Substitutions in an antibody Fv directed at a bacterial DUF1330 protein

The starting design was an antibody Fv, a pair of heavy and light variable domains, modelled against a bacterial DUF1330 domain-containing protein. All structures and outcomes here were predicted by computer, and none was measured.

Target sequence: MKVMMQVECRDWDHWKKAYDAHAPVRVGFQQDIFVGHEAENPNNVVLIVEIPSMEAMQEFMQRPDNAKAIADSGVNVESIKVTPLAD

Starting design: VH: QVQLVQSGAEVKKPGASVKVSCKASGYTEKFETSSWVRQAPGQGIEWMGWIPPDDIYWNYAQKVQGRVTMTTDRSTSTAYMDLRSLRSDDTAVYYCARGFRRSGGVRSGSGSMEVWGQGTTVTVSS VL: DVVMTQSPLSLPVTLGQPASISCRSSQSLPFNKGNYLLNWFQQRPGQSPRRLIYKASNRPSGVPDRFSGSGSGTDFTLKISRVEAEDVGFYYCMQSLELPYTFGGGTKVEIK

Structure prediction before any mutation:
């Protein structure tokens, strides 16, 4: 299923480096369709990704290695919003 | 206006469990996070944990990790905090607090703990 | 964990006079573009806390304009321009930059 993820980060370049470095952990779980930010606000990250299910996303987000990666990427965890998409 | 109403006071023995509820009224939707804090008698405020409305990512304070479960029921707009293996130093007033996401993308305007419940006194004594 | 240190612990005030409460964090709280993830809460006697300030200086709707927040880096201040009787109680800062979120130890405001 496709989802849109929206995240506020401290710094886009830092976030993007951390995101790319964490790619091996996402293998088999997530396919990136779009990875970017709002044009006028680089710290408002926008992802469009393909995932197996919302339940799988929940399990992935709670993994200790992913929790550490989120903390190291400089995100505001309260800003994380996941929106299922339809076509 | 959103109001948060918590369940009533509880008296427990060490080793028991307590489940505190926190129901939103006035608005039955449109909250982003449910946070839980506690305040021991004559003490400051201690953060216990937080759960977002989509249940995608949650976090508990290390002091209560393994003894606490925070859940939400969106059909009733109610959040729950279940604290197990109670000890006397768990005696406190427990508060729920909720944050709301503003529409318009990633803009996190007000953040967490915008609205607070009235508190639930939990007393743990031998 | 980020340690939040408040001062003073007790603040006797005179009605109609200004009051100032300090909060210092063990690490810098900037998030982006002058946004500091620092919050202030008021707890009146016998009541639950309410939020006074978010992102260091933003006052929510319904909070009186005599309350203002300022600061940057590790040093933050809550000011009450003219203390009223209803301002008696405890004031707490809280950082929301890094989990676990942490509160300052509190400042008791009382009328002398």
């Amino acid at each position: 299923m496709k989802v849109m993820m929206q995240v506020e980060c401290r710094d886009w370049d830092h976030w993007k480096k951390a995101y790319d470095a964490h790619a091996p952990v996402r293998v088999g779980f997530q396919q990136d369709i779009f990875v970017g930010h709002e044009a006028e606000n680089p710290n408002n990250v926008v992802l469009i990704v393909e995932i197996p299910s919302m339940e799988a996303m929940q399990e992935f987000m709670q993994r200790p290695d992913n929790a550490k990666a989120i903390a190291d990427s400089g995100v505001n965890v309260e800003s994380i919003k996941v929106t299922p998409l339809a076509d | 206006q959103v109001q948060l109403v918590q369940s009533g006071a509880e008296v427990k023995k060490p080793g028991a469990s307590v489940k505190v509820s926190c129901k939103a009224s006035g608005y039955t939707e449109k909250f982003e996070t449910s946070s839980w804090v506690r305040q021991a008698p004559g003490q400051g405020i201690e953060w216990m944990g937080w759960i977002p409305p989509d249940d995608i990512y949650w976090n508990y304070a290390q002091k209560v990790q393994g003894r606490v479960t925070m859940t939400t029921d969106r059909s009733t707009s109610t959040a729950y905090m279940d604290l197990r293996s109670l000890r006397s130093d768990d005696t406190a007033v427990y508060y729920c607090a909720r944050g709301f996401r503003r529409s318009g993308g990633v803009r996190s305007g007000s953040g967490s703990m915008e609205v607070w419940g009235q508190g639930t006194t939990v007393t743990v004594s031998s | 964990d980020v340690v939040m240190t408040q001062s003073p612990l007790s603040l006797p005030v005179t009605l109609g006079q200004p009051a100032s409460i300090s909060c210092r964090s063990s690490q810098s709280l900037p998030f982006n573009k002058g946004n500091y993830l620092l919050n202030w809460f008021q707890q009146r006697p016998g009541q639950s806390p309410r939020r006074l300030i978010y992102k260091a200086s933003n006052r929510p709707s319904g909070v009186p304009d005599r309350f203002s927040g300022s600061g940057s880096g590790t040093d933050f201040t809550l000011k009450i321009s003219r203390v009223e009787a209803e301002d008696v109680g405890f004031y707490y800062c809280m950082q929301s930059l890094e989990l676990p979120y942490t509160f300052g130890g509190g400042t008791k405001v009382e009328i002398k």

Residues are numbered sequentially along each chain, not by an antibody numbering scheme. Antibody residues are marked heavy or light.

In the starting model, CDR-H2 lay against a helical part of the target. Heavy Ile56 nestled among target Met54, Met57, Met61 and Val82, heavy Tyr57 met target Met61 and Val77, and heavy Trp58 rested on target Gln58 and Gln62. Target Glu78 was flanked by heavy Trp50 and light Tyr101 and hydrogen-bonded to heavy Ser112 of CDR-H3. In CDR-L1, light Phe31 and Asn32 covered the target stretch from Glu8 to Arg10. Each variant was built on the best design so far, called the template, and compared with it.

1. Heavy T33L/W58T with light N32S was predicted to be neutral. Heavy Leu33 in CDR-H1 made fuller contact with target Glu78 than threonine had. Heavy Thr58 gave up the tryptophan's packing but kept the backbone hydrogen bond to target Gln62, while light Ser32 lost the asparagine's bond to the target Cys9 backbone. Gains and losses may have cancelled, and the starting design remained the template.

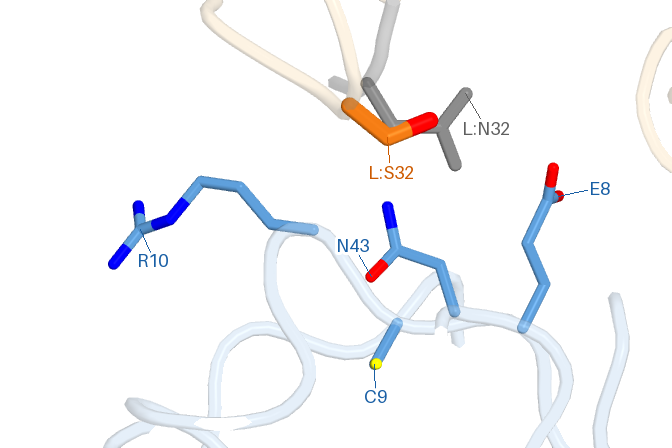
Light N32S near target Glu8, Cys9, Arg10 and Asn43, with the old side chain gray, the new one orange and target residues blue. The close-ups each come from a single predicted structure, whose polar contacts are dashed; some don't hold up in repeat predictions, and the text doesn't count them.

2. Heavy W50P/S112A with light N32T was disfavored by the calculation and was dropped. The model could not place this variant reliably, so only the old contacts offer clues. Heavy Trp50 had covered target Val77 and Glu78, heavy Ser112 had bonded to Glu78, and light Asn32 to Cys9. Proline removes both a large ring and a backbone hydrogen-bond donor, making it a plausible but unproven cause.

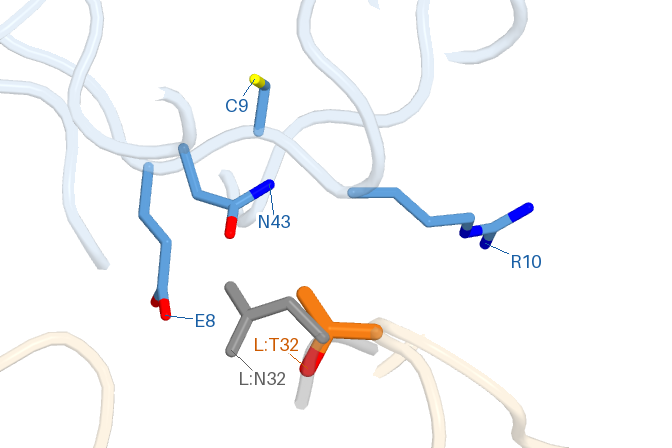
Light N32T with target Glu8, Cys9, Arg10 and Asn43.

3. Heavy W58Y/S112Q was predicted to leave binding about the same, and the template stood. Heavy Tyr58 still leaned on target Gln62, and heavy Ile56 picked up contacts that position 58 had lost. Heavy Gln112 hydrogen-bonded to target Glu78, as serine had. An aromatic replaced an aromatic and a donor replaced a donor, which probably explains the even result.

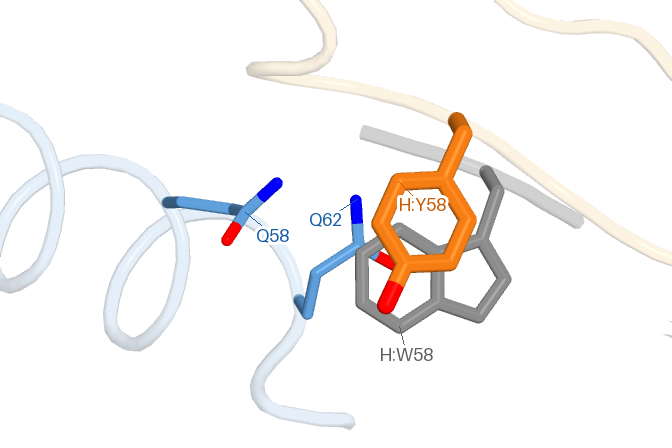
Heavy W58Y beside target Gln58 and Gln62.

4. Heavy I56S/R101F/S112Y was predicted to impair binding and was rejected. No dependable arrangement of the complex emerged. Serine would poorly fill the methionine-rich patch that heavy Ile56 had occupied, and phenylalanine could not reproduce the side-chain bond from heavy Arg101 in CDR-H3 to the target Ile80 backbone. Tyrosine also added bulk near target Glu78. Any of these could have contributed.

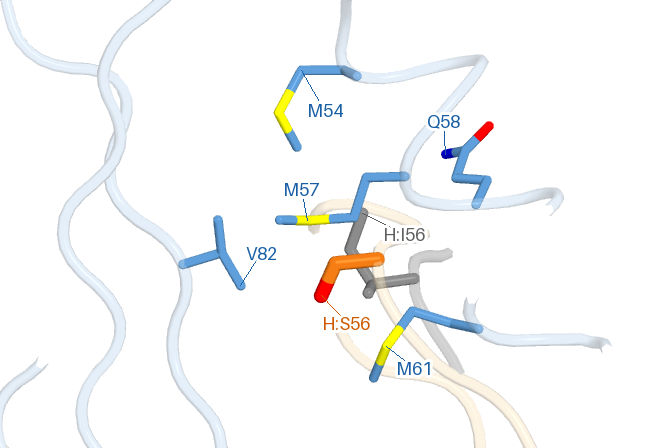
Heavy I56S with target Met54, Met57, Gln58, Met61 and Val82.

5. Heavy P52L/S112G with light K33P was favored by the calculation and became the template. Heavy Pro52 in CDR-H2 had made no lasting contact, whereas leucine reached target Glu78 and the hydrophobic Ile80. Heavy Gly112 lost the serine's side-chain bond to Glu78 but kept the backbone one, and heavy Gly111 added another. Light position 33 stayed off the target. The new leucine packing was a likely contributor, though it was not tested alone.

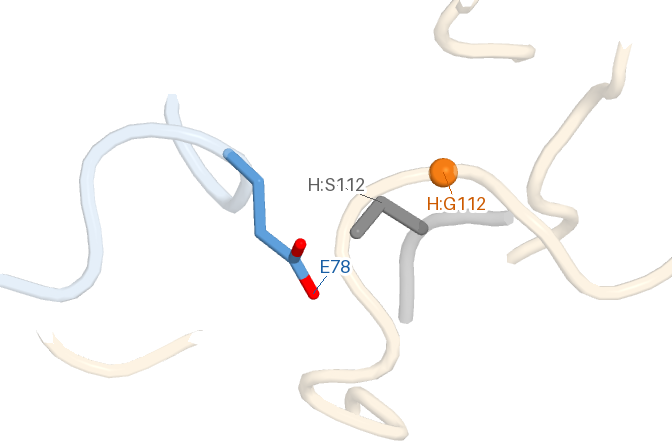
Heavy S112G next to target Glu78.

6. Heavy D55H/R101L with light N32W was predicted to be deleterious and was discarded. Heavy Arg101 had been hydrogen-bonding to the target backbone from Glu78 to Ile80, and leucine kept only a contact with Ser79. Heavy His55 lost the backbone bond to target Gln58. Light Trp32 bonded to the target Cys9 backbone and met Asn43, where asparagine had sat only loosely in this template, but that evidently did not compensate.

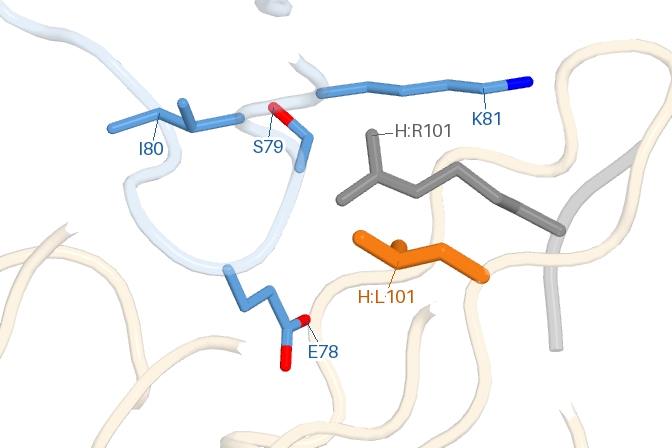
Heavy R101L facing target Glu78, Ser79, Ile80 and Lys81.

7. Heavy K30D/T33M/Y57M was predicted to improve binding, and all three substitutions were carried forward. Heavy Met33 reached across target Val77 and Glu78, where threonine had only brushed Glu78. Heavy Met57 kept the tyrosine's contact with target Met61 and exchanged polar Gln62 for hydrophobic Ile70. Flexible, nonpolar methionines may have fitted these helical surfaces better. Heavy position 30 in CDR-H1 had no persistent contact in either form.

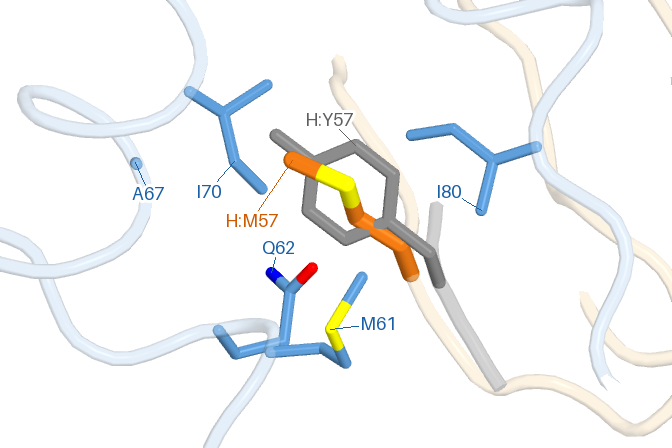
Heavy Y57M among target Met61, Gln62, Ala67, Ile70 and Ile80.

8. The calculation disfavored heavy D55G/S110G, so the template was kept. Heavy position 55 grazed target Gln58 before and after, heavy position 110 kept its backbone bond to target Glu78, and heavy Gly112 regained one. The contacts did not account for the result. Extra glycines may have made CDR-H2 and CDR-H3 more flexible and costlier to order.

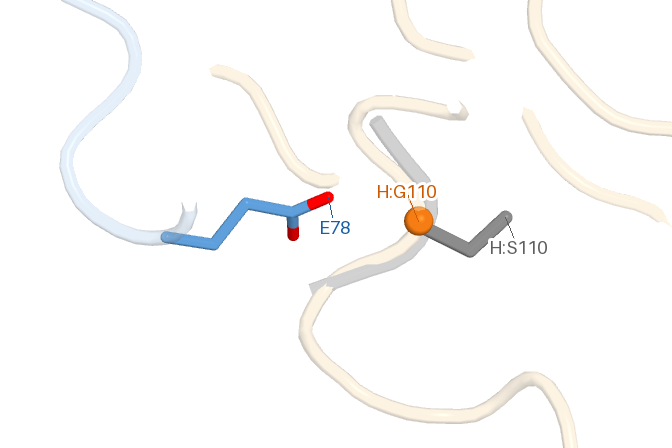
Heavy S110G beside target Glu78.

9. Heavy D54F with light P30L was predicted to be beneficial and supplied the next template. Heavy Asp54 had offered only a backbone bond to target Gln58. Phenylalanine kept it and laid its ring against target Met54, Val82 and Pro84, a nonpolar patch better suited to an aromatic than to a carboxylate. Light Leu30 gained a backbone bond to target Arg10, perhaps because replacing proline freed the loop and supplied an amide hydrogen. Either change, or both, could have helped.

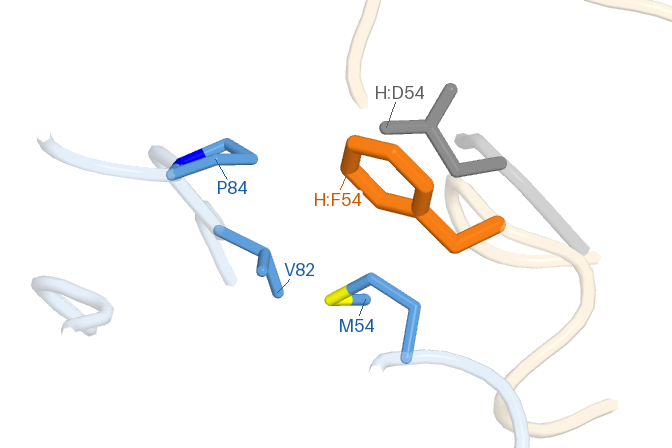
Heavy D54F against target Met54, Val82 and Pro84.

10. Heavy E32L/G111S was predicted to improve binding and was adopted. Heavy Leu32 in CDR-H1 lay against target Lys81, as glutamate had, a reminder that a lysine's long hydrocarbon stem can accept a nonpolar partner. Heavy position 111 remained only marginally in contact with target Glu78. The one new interaction was a hydrogen bond from light Ser96 to Glu78, so the benefit may have been indirect.

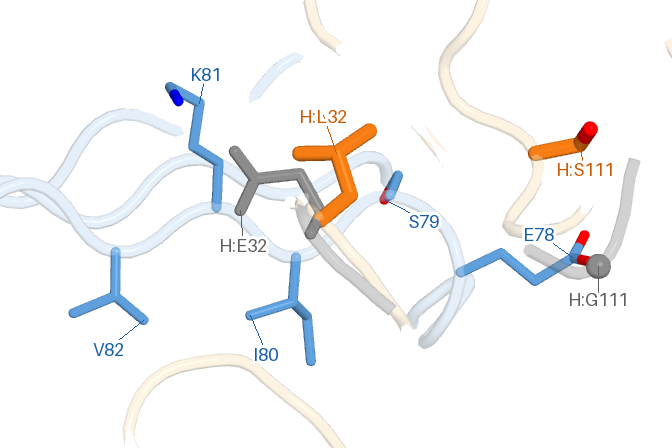
Heavy E32L and G111S along target Glu78, Ser79, Ile80, Lys81 and Val82.

11. Heavy F54M/R107W with light Y101E was predicted to impair binding and was not kept. Methionine at heavy position 54 touched the same target residues as phenylalanine, and heavy Trp107 traded the arginine's contact with target Gln6 for Glu38 and Asn44. In CDR-L3, light Glu101 put a negative charge where tyrosine had rested against target Glu78, and the light Ser96 bond disappeared. Repulsion between the carboxylates seemed the likeliest explanation.

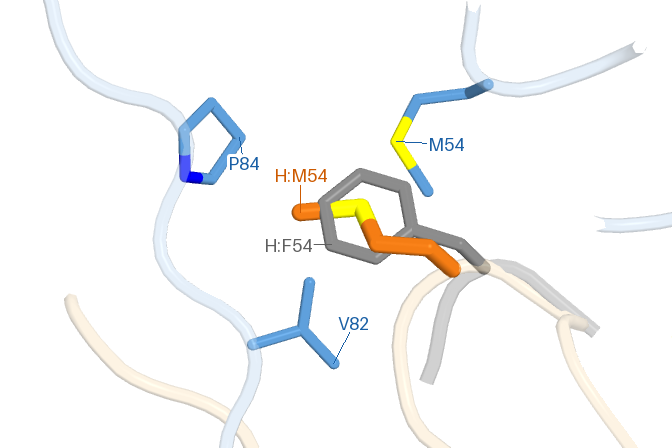
Heavy F54M with target Met54, Val82 and Pro84.

12. Heavy E114R with light N35K/L99S was favored by the calculation and took over as the template. None of these positions, in CDR-H3, CDR-L1 and CDR-L3 respectively, touched the target consistently before or after, so direct contacts gave no explanation. Added positive charge might have complemented an acidic target, or the loops might have been better supported.

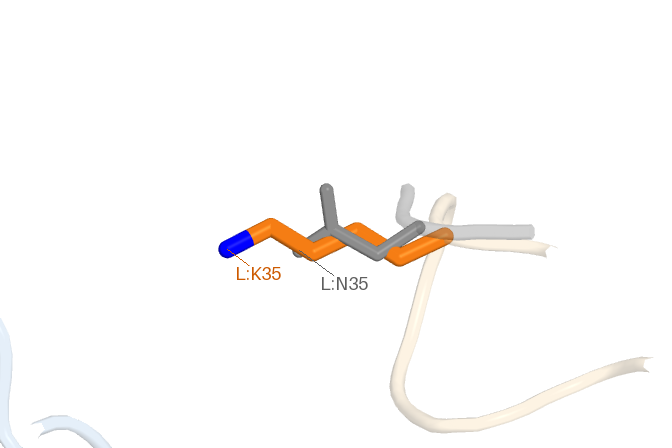
Light N35K, with no target residue near enough to be drawn.

13. Heavy M33L/W58T was predicted to be neutral, leaving the template in place. Heavy Leu33 covered target Val77 and Glu78 just as methionine had, suggesting that either aliphatic side chain could serve. Heavy Thr58 lost the tryptophan's contact with target Gln62, while heavy Pro53 and Met57 gained contacts with target Val82 and Ala67. As in variants 1 and 3, the tryptophan appeared replaceable.

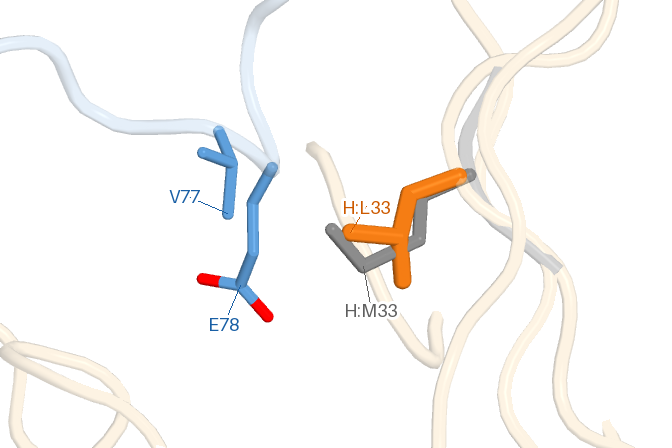
Heavy M33L over target Val77 and Glu78.

14. Heavy W58T with light L30V made no appreciable difference to predicted binding and was not carried forward. Heavy Thr58 again stood clear of the target. Light Val30 preserved the leucine's backbone bond to target Arg10, as might be expected for an interaction that does not use the side chain.

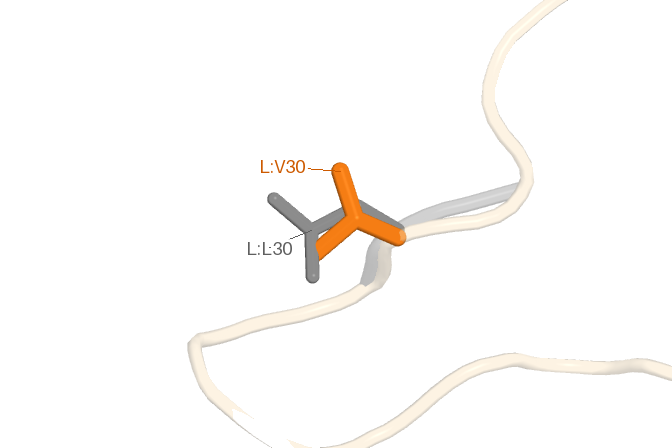
Light L30V, with no target residue within drawing range.

15. Heavy L52M with light N32L was predicted to be strongly deleterious and was rejected. Heavy Met52 kept the contact with target Ile80 and added Val77. Light Leu32 lost the asparagine's bond to the target Cys9 backbone and sat among polar Glu8, Arg10 and Asn43. Serine had lost that bond without a net penalty in variant 1, so hydrophobic bulk in a polar site was a more plausible problem, although the methionine could not be excluded.

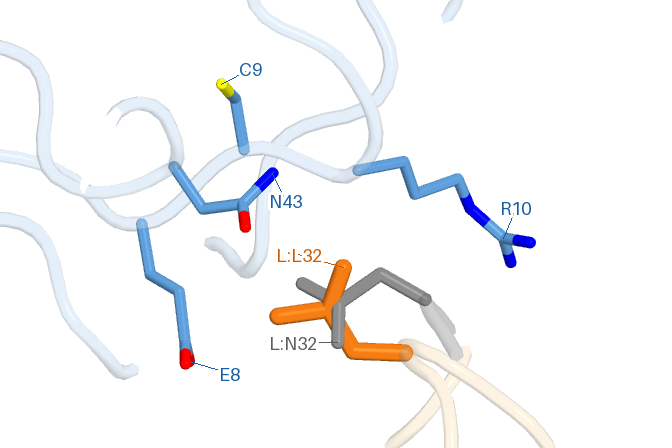
Light N32L among target Glu8, Cys9, Arg10 and Asn43.

16. Light L30A/K55E was predicted to be neutral, and the template was unchanged. Light Ala30 retained the backbone bond to target Arg10, and the bond from light Asn32 shifted from Cys9 to Arg10. In CDR-L2, light Lys55 had formed a salt bridge with target Glu8, and glutamate replaced it with like charges at close range. The contacts did not show why this was tolerated, though water can screen exposed charges.

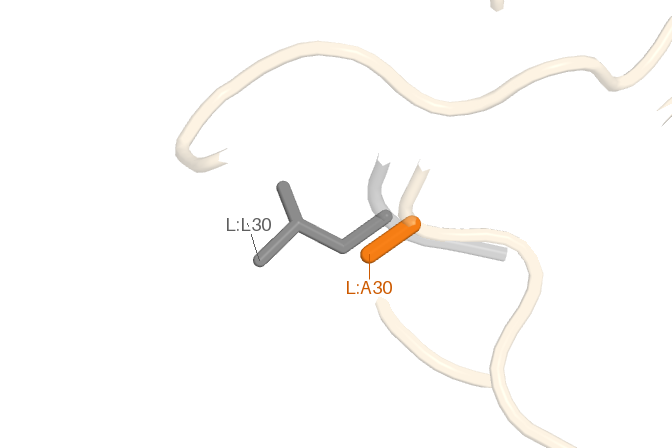
Light L30A, shown without target residues because none lies close enough.

17. Heavy D30Y/P53Y/S111R was strongly disfavored by the calculation and was set aside. Neither tyrosine engaged the target, whereas heavy Asp30 and Pro53 had lightly touched target Val82 and Ile80. Heavy Arg111, like serine, only skimmed the Glu78 region. Light Arg51 gained a salt bridge to target Glu78, but heavy Phe54 lost Val82 and Pro84, and heavy Asp55 lost its bond to Gln58. The bulkier residues may have pushed CDR-H2 out of position.

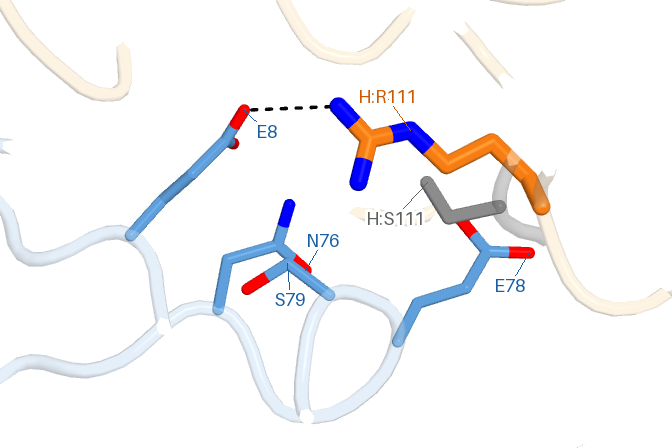
Heavy S111R with target Glu8, Asn76, Glu78 and Ser79.

The best design overall was variant 12, which combined heavy K30D/E32L/T33M/P52L/D54F/Y57M/G111S/S112G/E114R with light P30L/K33P/N35K/L99S. It was predicted to bind far better than the starting design, and its interface was modelled with confidence.

Final design: VH: QVQLVQSGAEVKKPGASVKVSCKASGYTEDFLMSSWVRQAPGQGIEWMGWILPFDIMWNYAQKVQGRVTMTTDRSTSTAYMDLRSLRSDDTAVYYCARGFRRSGGVRSGSSGMRVWGQGTTVTVSS VL: DVVMTQSPLSLPVTLGQPASISCRSSQSLLFNPGKYLLNWFQQRPGQSPRRLIYKASNRPSGVPDRFSGSGSGTDFTLKISRVEAEDVGFYYCMQSLESPYTFGGGTKVEIK

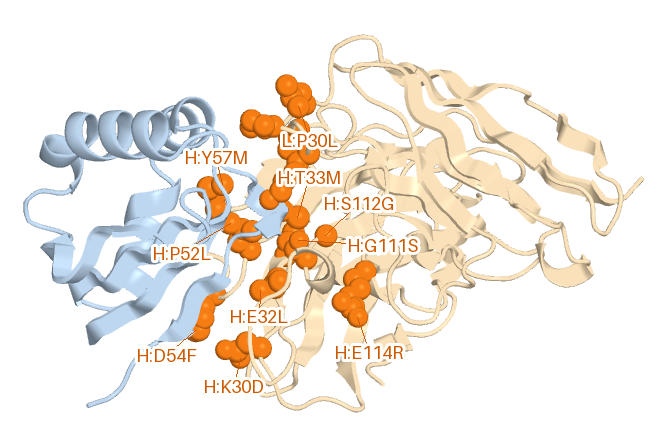
The whole final complex, with the target pale blue, the antibody pale orange and side chains that differ from the start as orange spheres.

Because substitutions always came in groups, the preferences at single positions remain inferences. The predictions favored nonpolar coverage by the heavy chain: Phe54 on target Met54, Val82 and Pro84, Ile56 on target Met57 and Met61, a methionine at position 57 on target Ile70, and Leu52 on target Ile80. Heavy Trp50 and a methionine or leucine at heavy position 33 covered target Val77, while heavy Leu32 and Arg101 lay along target Lys81. Heavy position 58 tolerated tryptophan, tyrosine or threonine.

On the light chain, the predictions favored keeping aromatic Phe31 over the target's Glu8 to Arg10 stretch, with a small polar residue, preferably asparagine, at position 32. Leucine, valine or alanine at light position 30 all allowed the backbone bond to target Arg10. Light Ser96 offered target Glu78 a hydrogen-bond donor, whereas the light Lys55 salt bridge appeared dispensable.

The predictions argued against a carboxylate beside target Glu78, large hydrophobic residues at light position 32, and bulky additions around heavy Phe54. Variants that replaced heavy Trp50, Asp55, Ile56 or Arg101 were also disfavored, so the calculations on balance supported leaving those residues in place.